A methionine on a helix of the target, a Knr4/Smi1-like domain-containing protein, is the landmark of this binding site: all three binding loops (CDRs) of the starting nanobody touch it. Around it lie tryptophans and acidic side chains.

Target sequence: MKLAEFIAGIDVGAEQPTEAALTAFETSIGCRLPDDYRRFLLACAGGYHQGGADFNWPHGDWAGSVQEVLGLRTDECSLVQTRQTPQWPTVDELLWIMSDHGGNPICMTIDKAHFGEIWFMDHEMAEYEKPWTLAQAMSDQWGYVLPLAPTFSDFIAGLYEEAAAA

Starting nanobody: QVQLQESGGGLVQAGGSLRLSCAASGNISNIKFIGWYRQAPGKERELVAGIIYGVITRYADSVKGRFTISRDNAKNTVYLQMNSLKPEDTAVYYCAVRQRKSPRSSELHYYWGQGTQVTVSS

Backbone model:
């Protein structure tokens, strides 16, 4: 899917993202985000995806879909708010950026070893309610955290509409 | 709907082996999990082994090194090879599937087989 097609499917709010909000967020997380994701955050306030945006897991026989896209905004689709009060147990290195229809996070890693990679965090398969590390999550015996794409742009490029995939 | 049919249970002496089979049919695309649970009398149902997202294998600590899960994609069948069986492995063994019917479904569906009895005598 092209980035413009992805954005066109999102029911965006009225708030306009600002460079000041992006810089404040990057300061709060202690790193500069990848340039392609920064451009997306400034172009799209986030929201619920209405147009269909499905992905295949590249290492297995499973497919998911994007429902919620977080952005630089002050309501329910807030990147900042979700970071501060996550619905599911997580680690600081997994930046929650989107969700599927089961409420499973789609995350960007911000650690040095995996910087900018897109990962799926399957809360529906998870059995952990206690603190854990990124290394434990990536080695979880239940496949709790799954690599989706090496970059944000690669993740978007791999998205398709359900009818086209049939 | 997913239909699950287990087979291969029975009575075996301690140290013996059994191979369980689970044939899956119906709408079997996009399965998150397929595998085996067991329930001994008076105990809760517990995971034994599973295949996650079609490729990742997981085992309970109590069976690791003794049990092997495998899949025959051509037959849509999952096998549990149980070696070095112990009396504490005695249970009803259930095939289970967890599936999101389509990528956009909000529901995770759970399907269970009827169970097959495994009895390990000392």
């Amino acid at each position: 899917m092209k980035l413009a097609e992805f954005i066109a499917g999102i029911d965006v709010g009225a708030e306009q993202p600002t460079e000041a909000a992006l810089t404040a967020f990057e300061t709060s997380i202690g790193c500069r985000l990848p340039d392609d994701y920064r451009r997306f955050l400034l172009a799209c306030a986030g929201g619920y995806h209405q147009g269909g945006a499905d992905f295949n897991w590249p290492h297995g026989d499973w497919a998911g879909s994007v429902q919620e896209v977080l952005g630089l905004r002050t309501d329910e689709c807030s990147l900042v708010q979700t970071r501060q009060t996550p619905q599911w147990p997580t680690v600081d290195e997994l930046l929650w950026i989107m969700s599927d229809h089961g409420g499973n996070p789609i995350c960007m890693t911000i650690d040095k070893a995996h910087f900018g990679e897109i990962w799926f965090m399957d809360h529906e398969m998870a059995e952990y309610e206690k603190p854990w590390t990124l290394a434990q999550a990536m080695s979880d015996q239940w496949g709790y955290v799954l690599p989706l794409a090496p970059t944000f742009s690669d993740f978007i490029a791999g998205l398709y509409e359900e009818a086209a995939a049939a | 709907q997913v239909q699950l049919q287990e087979s291969g249970g029975g009575l075996v002496q301690a140290g013996g082996s059994l191979r369980l089979s689970c044939a899956a049919s119906g709408n079997i695309s996009n399965i998150k999990f397929i595998g085996w649970y067991r329930q001994a009398p008076g105990k809760e149902r517990e995971l034994v082994a599973g295949i996650i997202y079609g490729v990742i294998t997981r085992y309970a600590d109590s069976v690791k090194g003794r049990f092997t899960i495998s899949r025959d994609n051509a037959k849509n069948t999952v096998y549990l090879q149980m070696n070095s069986l112990k009396p504490e492995d005695t249970a009803v063994y259930y095939c289970a599937v967890r599936q999101r019917k389509s990528p956009r479904s909000s529901e995770l569906h759970y399907y269970w087989g009827q169970g097959t009895q495994v009895t390990v005598s000392s």

Residues are numbered sequentially along each chain, not by an antibody scheme, and the target's methionine is Met125. Every structure and outcome here is a computed prediction, untested by experiment. Each round makes substitutions in the template, the best design so far, and is compared with it.

## Round 1: Positions 58, 59 and 105

Arg58→Pro/Tyr59→Ala/Ser105→Asn greatly reduces predicted binding. In the template, CDR2's Arg58 lies against target Trp142, while Tyr59 has no lasting contact and CDR3's Ser105 only grazes target His101. The variant cannot be placed reliably on the target. Proline removes both a long side chain and a backbone NH, which may disturb CDR2, but the other substitutions could contribute. The starting design remains the template.

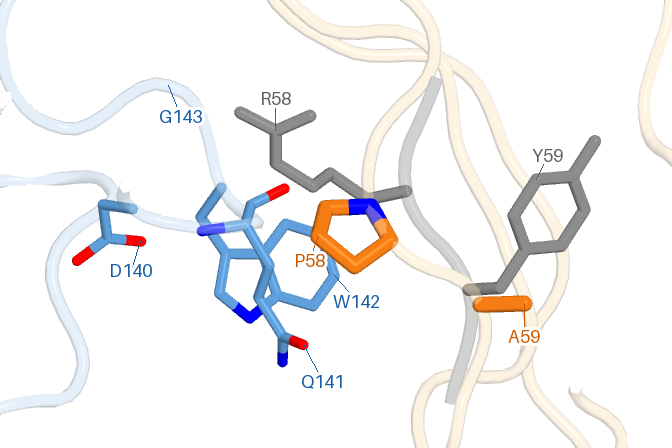
Arg58→Pro/Tyr59→Ala is laid onto the earlier pose near target Gln141 and Trp142, with old side chains gray, new ones orange and target residues blue. In every panel, a dashed line is a polar contact in that particular model; the text counts only contacts that most of the models share.

## Round 2: Positions 32 and 53

With Lys32→Tyr/Tyr53→Gly, predicted binding is sharply reduced. Lys32 in CDR1 forms salt bridges with target Asp122 and Glu124 and rests on Trp62 and Met125. Tyr53 in CDR2 sits against target Trp57, Trp62 and Leu146, hydrogen-bonds to Asp122, and pairs its backbone with that of Asp61. Removing the charge at one position and the ring at the other plausibly explains why no dependable binding mode emerges. Neither substitution is kept.

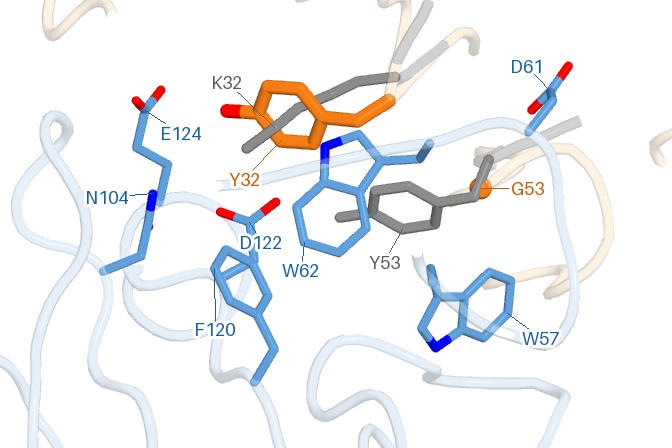
Lys32→Tyr/Tyr53→Gly is shown with target Trp57, Trp62, Asp122 and Glu124.

## Round 3: Position 98

Arg98→Lys leaves predicted binding essentially unchanged. Either side chain at this CDR3 position leans on target Met125, and binder Ile52 picks up a contact with target Tyr144. Both residues offer a hydrocarbon stem ending in a positive charge, which probably makes them interchangeable here. The template keeps arginine.

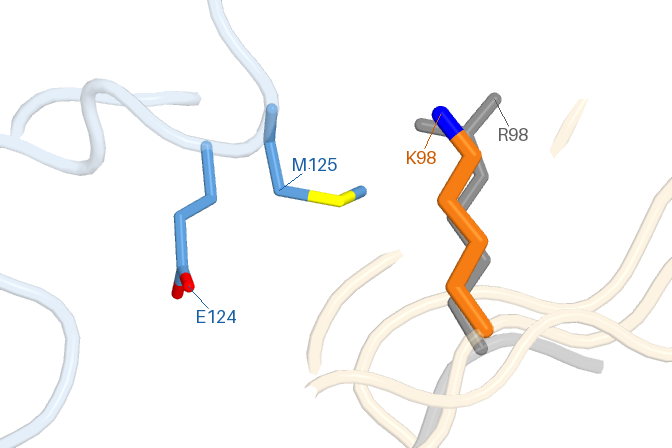
Arg98→Lys appears beside target Glu124 and Met125.

## Round 4: Positions 30 and 103

Predicted binding is about the same after Asn30→Glu/Pro103→Ile. In CDR1, Asn30 hydrogen-bonds to the backbone of target Ala63, which glutamate only brushes. In CDR3, isoleucine retains proline's contacts with target Ala63 and Gly64 and extends to Asp54 and Ser65. Elsewhere, binder Ile56 reaches target Gly143, while binder Arg104 leaves target Gly52. The gains and losses may cancel, and the pair is not adopted.

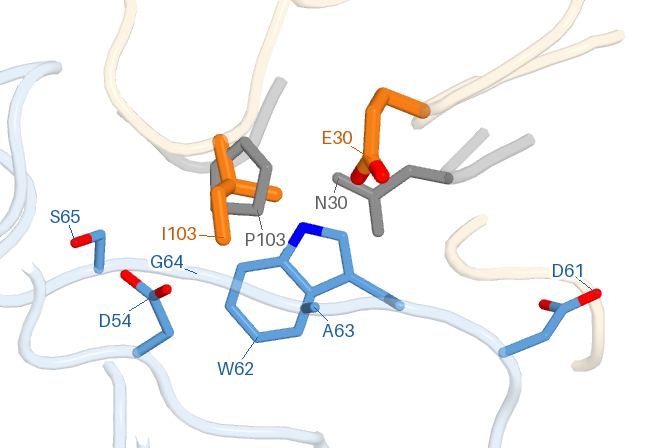
Asn30→Glu/Pro103→Ile is drawn with target Asp54, Ala63, Gly64 and Ser65.

## Round 5: Positions 32 and 33

Lys32→Tyr/Phe33→Leu strongly reduces predicted binding. These CDR1 neighbours both touch target Met125 in the template, and the variant has no trustworthy placement. Leucine is still hydrophobic, whereas tyrosine cannot form salt bridges with target Asp122 and Glu124. The lost charge is thus the likelier cause, although this pair does not isolate it. The template stands.

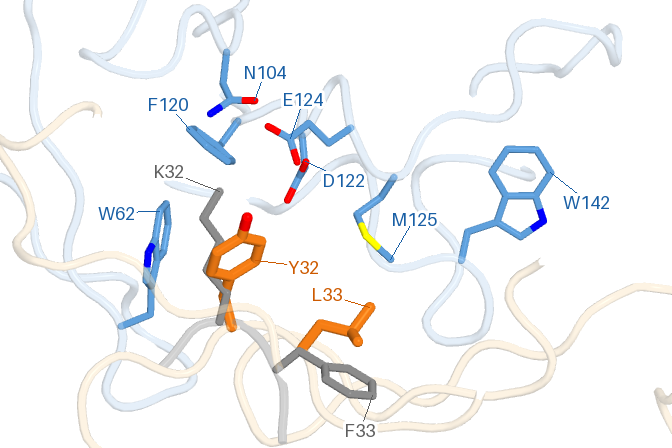
Lys32→Tyr/Phe33→Leu is seen near target Trp62, Asp122, Glu124 and Met125.

## Round 6: Positions 32 and 98

For Lys32→Phe/Arg98→Ala, predicted binding is much reduced. Phenylalanine puts a nonpolar ring where lysine meets target Asp122 and Glu124, and alanine removes most of the CDR3 side chain that lies on target Met125. No convincing complex results. Taking two positive charges away from an acidic surface is a reasonable explanation, and the variant is dropped.

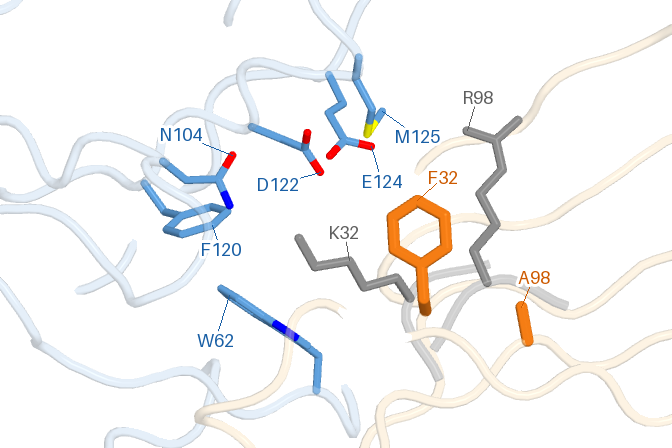
Lys32→Phe/Arg98→Ala is shown with target Asp122, Glu124 and Met125.

## Round 7: Positions 58 and 106

Arg58→Asn/Ser106→His brings a large reduction in predicted binding. Asparagine may be too short to reproduce arginine's contact with target Trp142. Alternatively, histidine may crowd the spot where CDR3's Ser106 skims target His101. Without a reliable structure for the variant, the contacts cannot decide between these readings. The template is retained.

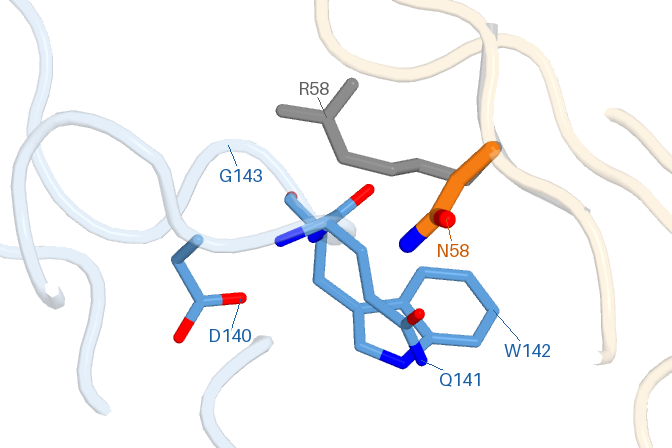
Arg58→Asn is overlaid on the earlier pose beside target Asp140, Gln141, Trp142 and Gly143.

## Round 8: Position 33

Phe33→Met leaves predicted binding about level. Methionine lies against target Met125 just as phenylalanine does, suggesting that a flexible hydrophobic chain serves as well as a ring in this part of CDR1. With no advantage to the change, Phe33 stays.

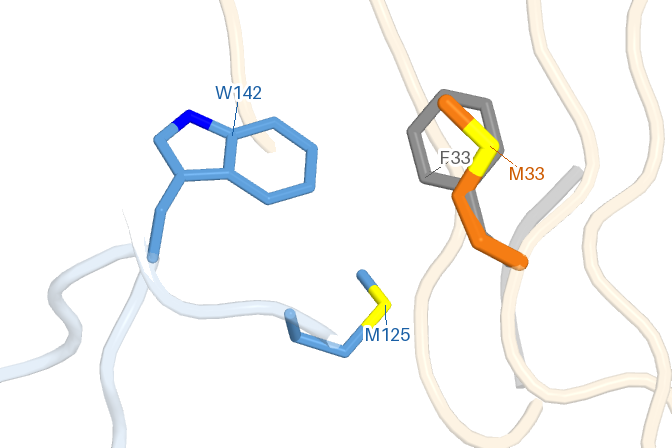
Phe33→Met appears with target Met125 and Trp142.

## Round 9: Positions 58 and 101

Arg58→Lys/Lys101→Ser improves predicted binding. Where arginine rests on target Trp142, lysine hydrogen-bonds to the backbone of Gln141 and Trp142 and lies against Tyr144. Binder Ile52 also gains contact with target Tyr144. Lysine's ammonium group suits exposed backbone carbonyls, so these bonds may account for the gain. Position 101 in CDR3 has no consistent target contact before or after, though an indirect effect cannot be excluded. Both substitutions enter the template.

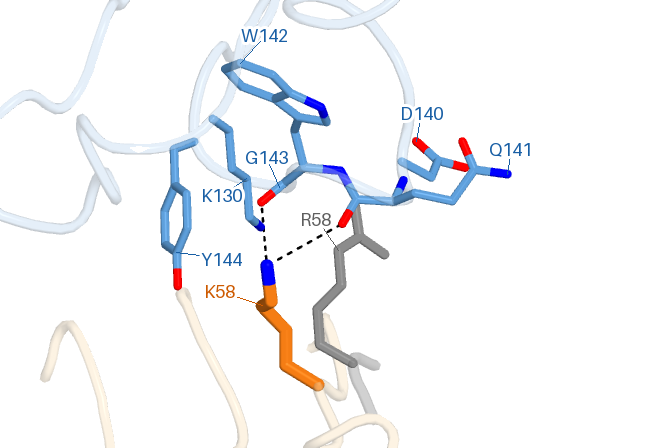
Arg58→Lys is drawn with target Gln141, Trp142 and Tyr144.

## Round 10: Positions 28, 58 and 108

With Ile28→Arg/Lys58→Arg/Leu108→Tyr, predicted binding is improved. Arg28 in CDR1 lightly touches target Asp61, whereas isoleucine has no regular partner. The restored Arg58 gives up lysine's contact with target Tyr144 but forms a salt bridge with Glu129, bonds to the Gln141 backbone and rests on Trp142. In CDR3, position 108 trades packing against target Glu124 for a hydrogen bond to Trp62.

The nanobody also shifts on the target. Its Asn30 and Ile31 now pair backbone to backbone with target Asp61, and its Tyr53 gains a backbone hydrogen bond to target Trp57. In exchange, binder Asn30, Lys32 and Phe33 lose their contacts with target Ala63, Trp62 and Met125, respectively. The benefit may come from this new seating as a whole, and no single substitution can claim it. All three are carried forward.

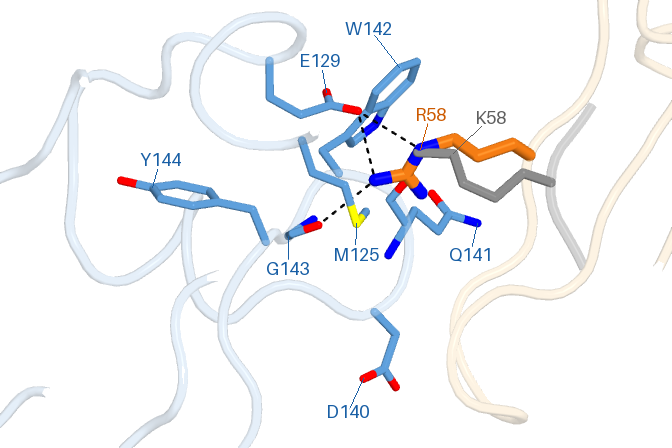
Lys58→Arg is shown among target Glu129, Gln141, Trp142 and Tyr144.

## Round 11: Position 52

Predicted binding improves with Ile52→Trp. Both residues meet target Met125 from CDR2, but the indole offers a broader surface, and aromatic rings associate favorably with methionine's sulfur. Nearby, binder Ile56 gains target Leu146, binder Thr57 pairs backbones with target Asp140, and binder Arg58 hydrogen-bonds to the backbone of target Met125. Binder Pro103 loses a contact with target Asp54. This lone substitution earns the credit, probably by settling CDR2 more closely against the target, and joins the template.

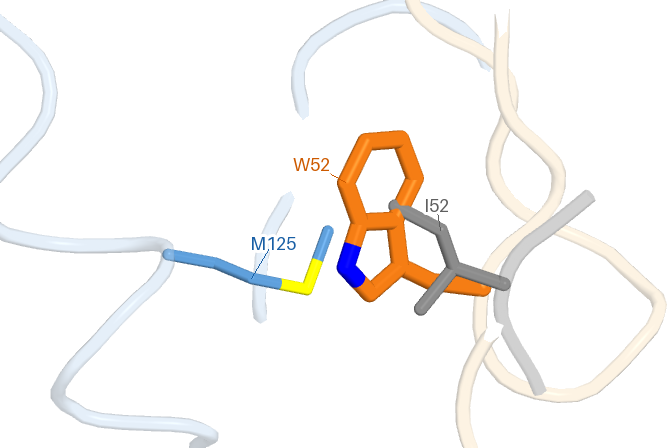
Ile52→Trp is seen next to target Met125.

## Round 12: Positions 58 and 102

Arg58→Tyr/Ser102→Ala severely reduces predicted binding. In the current template, Arg58 lies along target Met125 and hydrogen-bonds to the backbone of Met125 and Gly143. Tyrosine instead rests on target Trp142, without those bonds. Position 102 in CDR3 makes no stable contact in either form, yet its neighbour Pro103 comes away from target Ala63, Gly64 and Ser65. Losses in either loop could be responsible, and the pair is discarded.

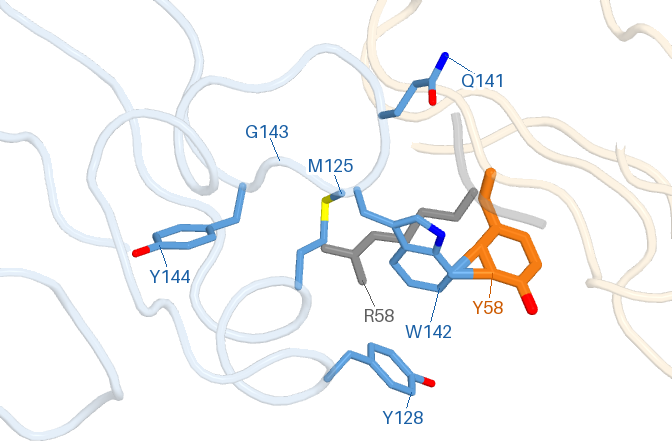
Arg58→Tyr appears with target Met125, Trp142 and Gly143.

## Round 13: Positions 32 and 53

Applied to the current template, Lys32→Tyr/Tyr53→Gly again greatly reduces predicted binding. Lys32 still pairs with target Asp122 and Glu124 in that template, while Tyr53 nestles among target Trp57, Trp62, Phe120, Asp122 and Leu146. As in round 2, the variant finds no reliable position. The contacts acquired since then apparently cannot compensate, and the template is left alone.

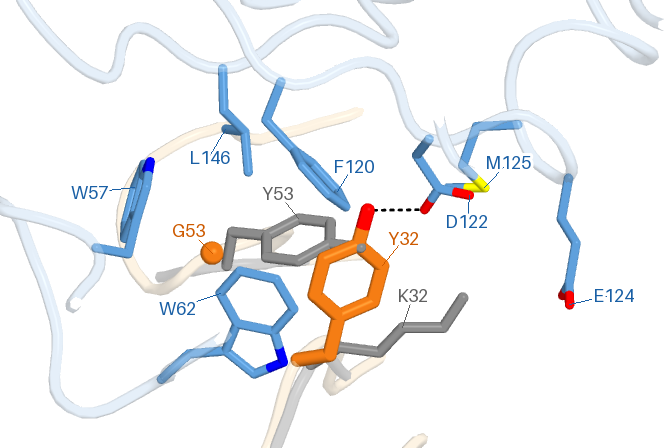
Lys32→Tyr/Tyr53→Gly is drawn with target Trp57, Trp62, Phe120, Asp122 and Glu124.

## Round 14: Positions 29, 54 and 103

After Ser29→Asp/Gly54→Ile/Pro103→Gly, predicted binding is heavily reduced. The variant's placement is uncertain, but the template suggests several causes. Ser29 in CDR1 grazes target Asp61, which could repel an aspartate. Gly54 in CDR2 just reaches target His59, and a branched side chain may not fit there. Pro103 in CDR3 lies on target Ala63 and Gly64 and makes a backbone hydrogen bond to Ser65, an arrangement that flexible glycine could loosen. None of the substitutions is kept.

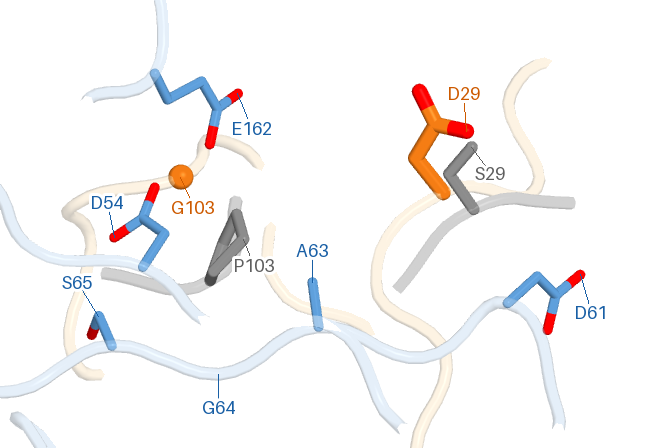
Ser29→Asp/Pro103→Gly is shown near target Asp61, Ala63, Gly64 and Ser65.

## Round 15: Position 32

Lys32→Tyr reduces predicted binding drastically. Tyrosine cannot supply lysine's salt bridges to target Asp122 and Glu124, and no credible complex is obtained. This round isolates a substitution previously seen only in combination, showing that it is sufficient for a large loss in this template. Lost charge, added bulk or both would fit every aromatic variant at this position, including the phenylalanine of round 6. Lys32 stays.

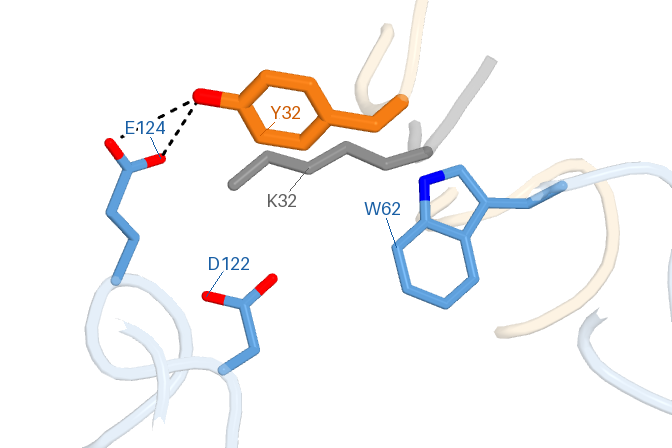
Lys32→Tyr is seen beside target Trp62, Asp122 and Glu124.

## Round 16: Position 53

Predicted binding is greatly reduced by Tyr53→Trp. Tyrosine fits its ring among target Trp57, Trp62, Phe120 and Leu146 while hydrogen-bonding to Asp122; the tryptophan variant has no well-defined binding mode. An indole is larger and lacks the hydroxyl, so this pocket probably selects for both size and polar geometry. Glycine would satisfy neither requirement. The template keeps Tyr53.

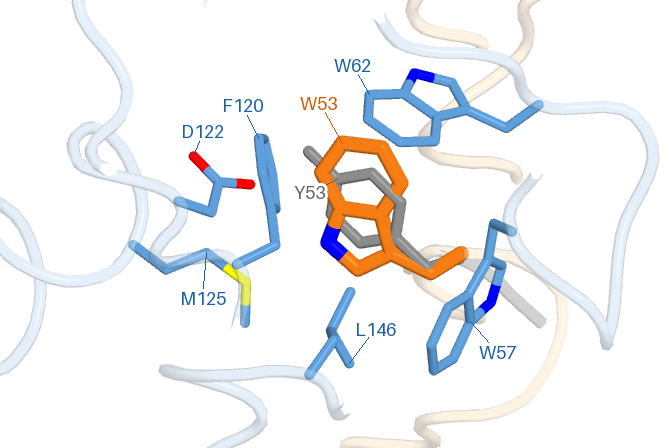
Tyr53→Trp appears among target Trp57, Trp62, Phe120, Asp122 and Leu146.

## Round 17: Positions 55, 98 and 104

Val55→Ala/Arg98→Lys/Arg104→Tyr sharply reduces predicted binding. In CDR2, alanine keeps valine's contact with target Trp57 but loses His59. In CDR3, Lys98 preserves the salt bridge that Arg98 now makes with target Glu124. Tyr104 replaces a salt bridge to target Asp54 with a hydrogen bond, also bonds to the Gly52 backbone, and lies against Asp54, Ser65 and His101.

Farther away, binder Asn30 and Ile31 lose their backbone pairing with target Asp61, which instead engages binder Tyr53 and Arg71. Target Trp57 loses its hydrogen bond with binder Tyr53 and gains contact with binder Ile56. The new contacts seem a poor exchange for the lost charge pair and CDR1 backbone bonds, though the substitutions cannot be judged separately. The variant is set aside.

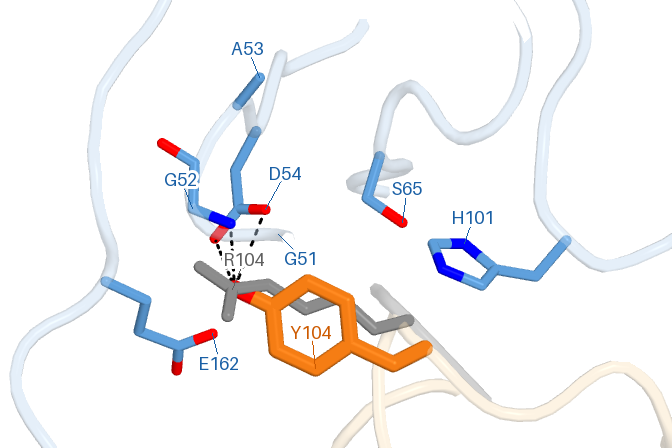
Arg104→Tyr is drawn with target Gly52, Asp54, Ser65 and His101.

## The resulting design

The best design overall is the template from round 11, whose predicted binding is greatly improved over the start. It carries Ile28→Arg/Ile52→Trp/Lys101→Ser/Leu108→Tyr, with position 58 back at arginine.

Final nanobody: QVQLQESGGGLVQAGGSLRLSCAASGNRSNIKFIGWYRQAPGKERELVAGIWYGVITRYADSVKGRFTISRDNAKNTVYLQMNSLKPEDTAVYYCAVRQRSSPRSSEYHYYWGQGTQVTVSS

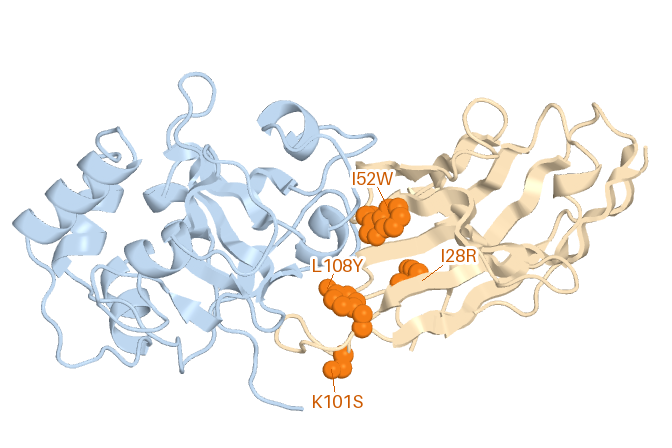
The whole final complex shows the target in pale blue and the binder in pale orange, with side chains that differ from the start as orange spheres.

## What this target wants

The predictions favor a binder anchored by Lys32, facing target Asp122 and Glu124, and Tyr53, filling the aromatic pocket and bonding to target Asp122. They favor a broad tryptophan ring at binder position 52 against target Met125, and a long, positive hydrogen-bond donor, arginine or lysine, at binder position 58. Supporting contacts join the binder's Asn30 and Ile31 backbone to target Asp61, its Pro103 to target Ala63 through Ser65, and its Tyr108 to target Trp62. Binder Arg98 and Arg104 answer the charges of target Glu124 and Asp54.

In the starting design, methionine at 33 and lysine at 98 are tolerated without predicted benefit. The clearest substitutions to avoid are tyrosine at 32 and tryptophan at 53, each damaging alone. Phenylalanine at 32, glycine at 53, and proline, asparagine or tyrosine at 58 also look unfavorable, although they appear only alongside other changes. Overall, the predictions favor keeping positive side chains opposite the target's acids and backbone carbonyls, and adding aromatic bulk where it covers the methionine without displacing those pairings.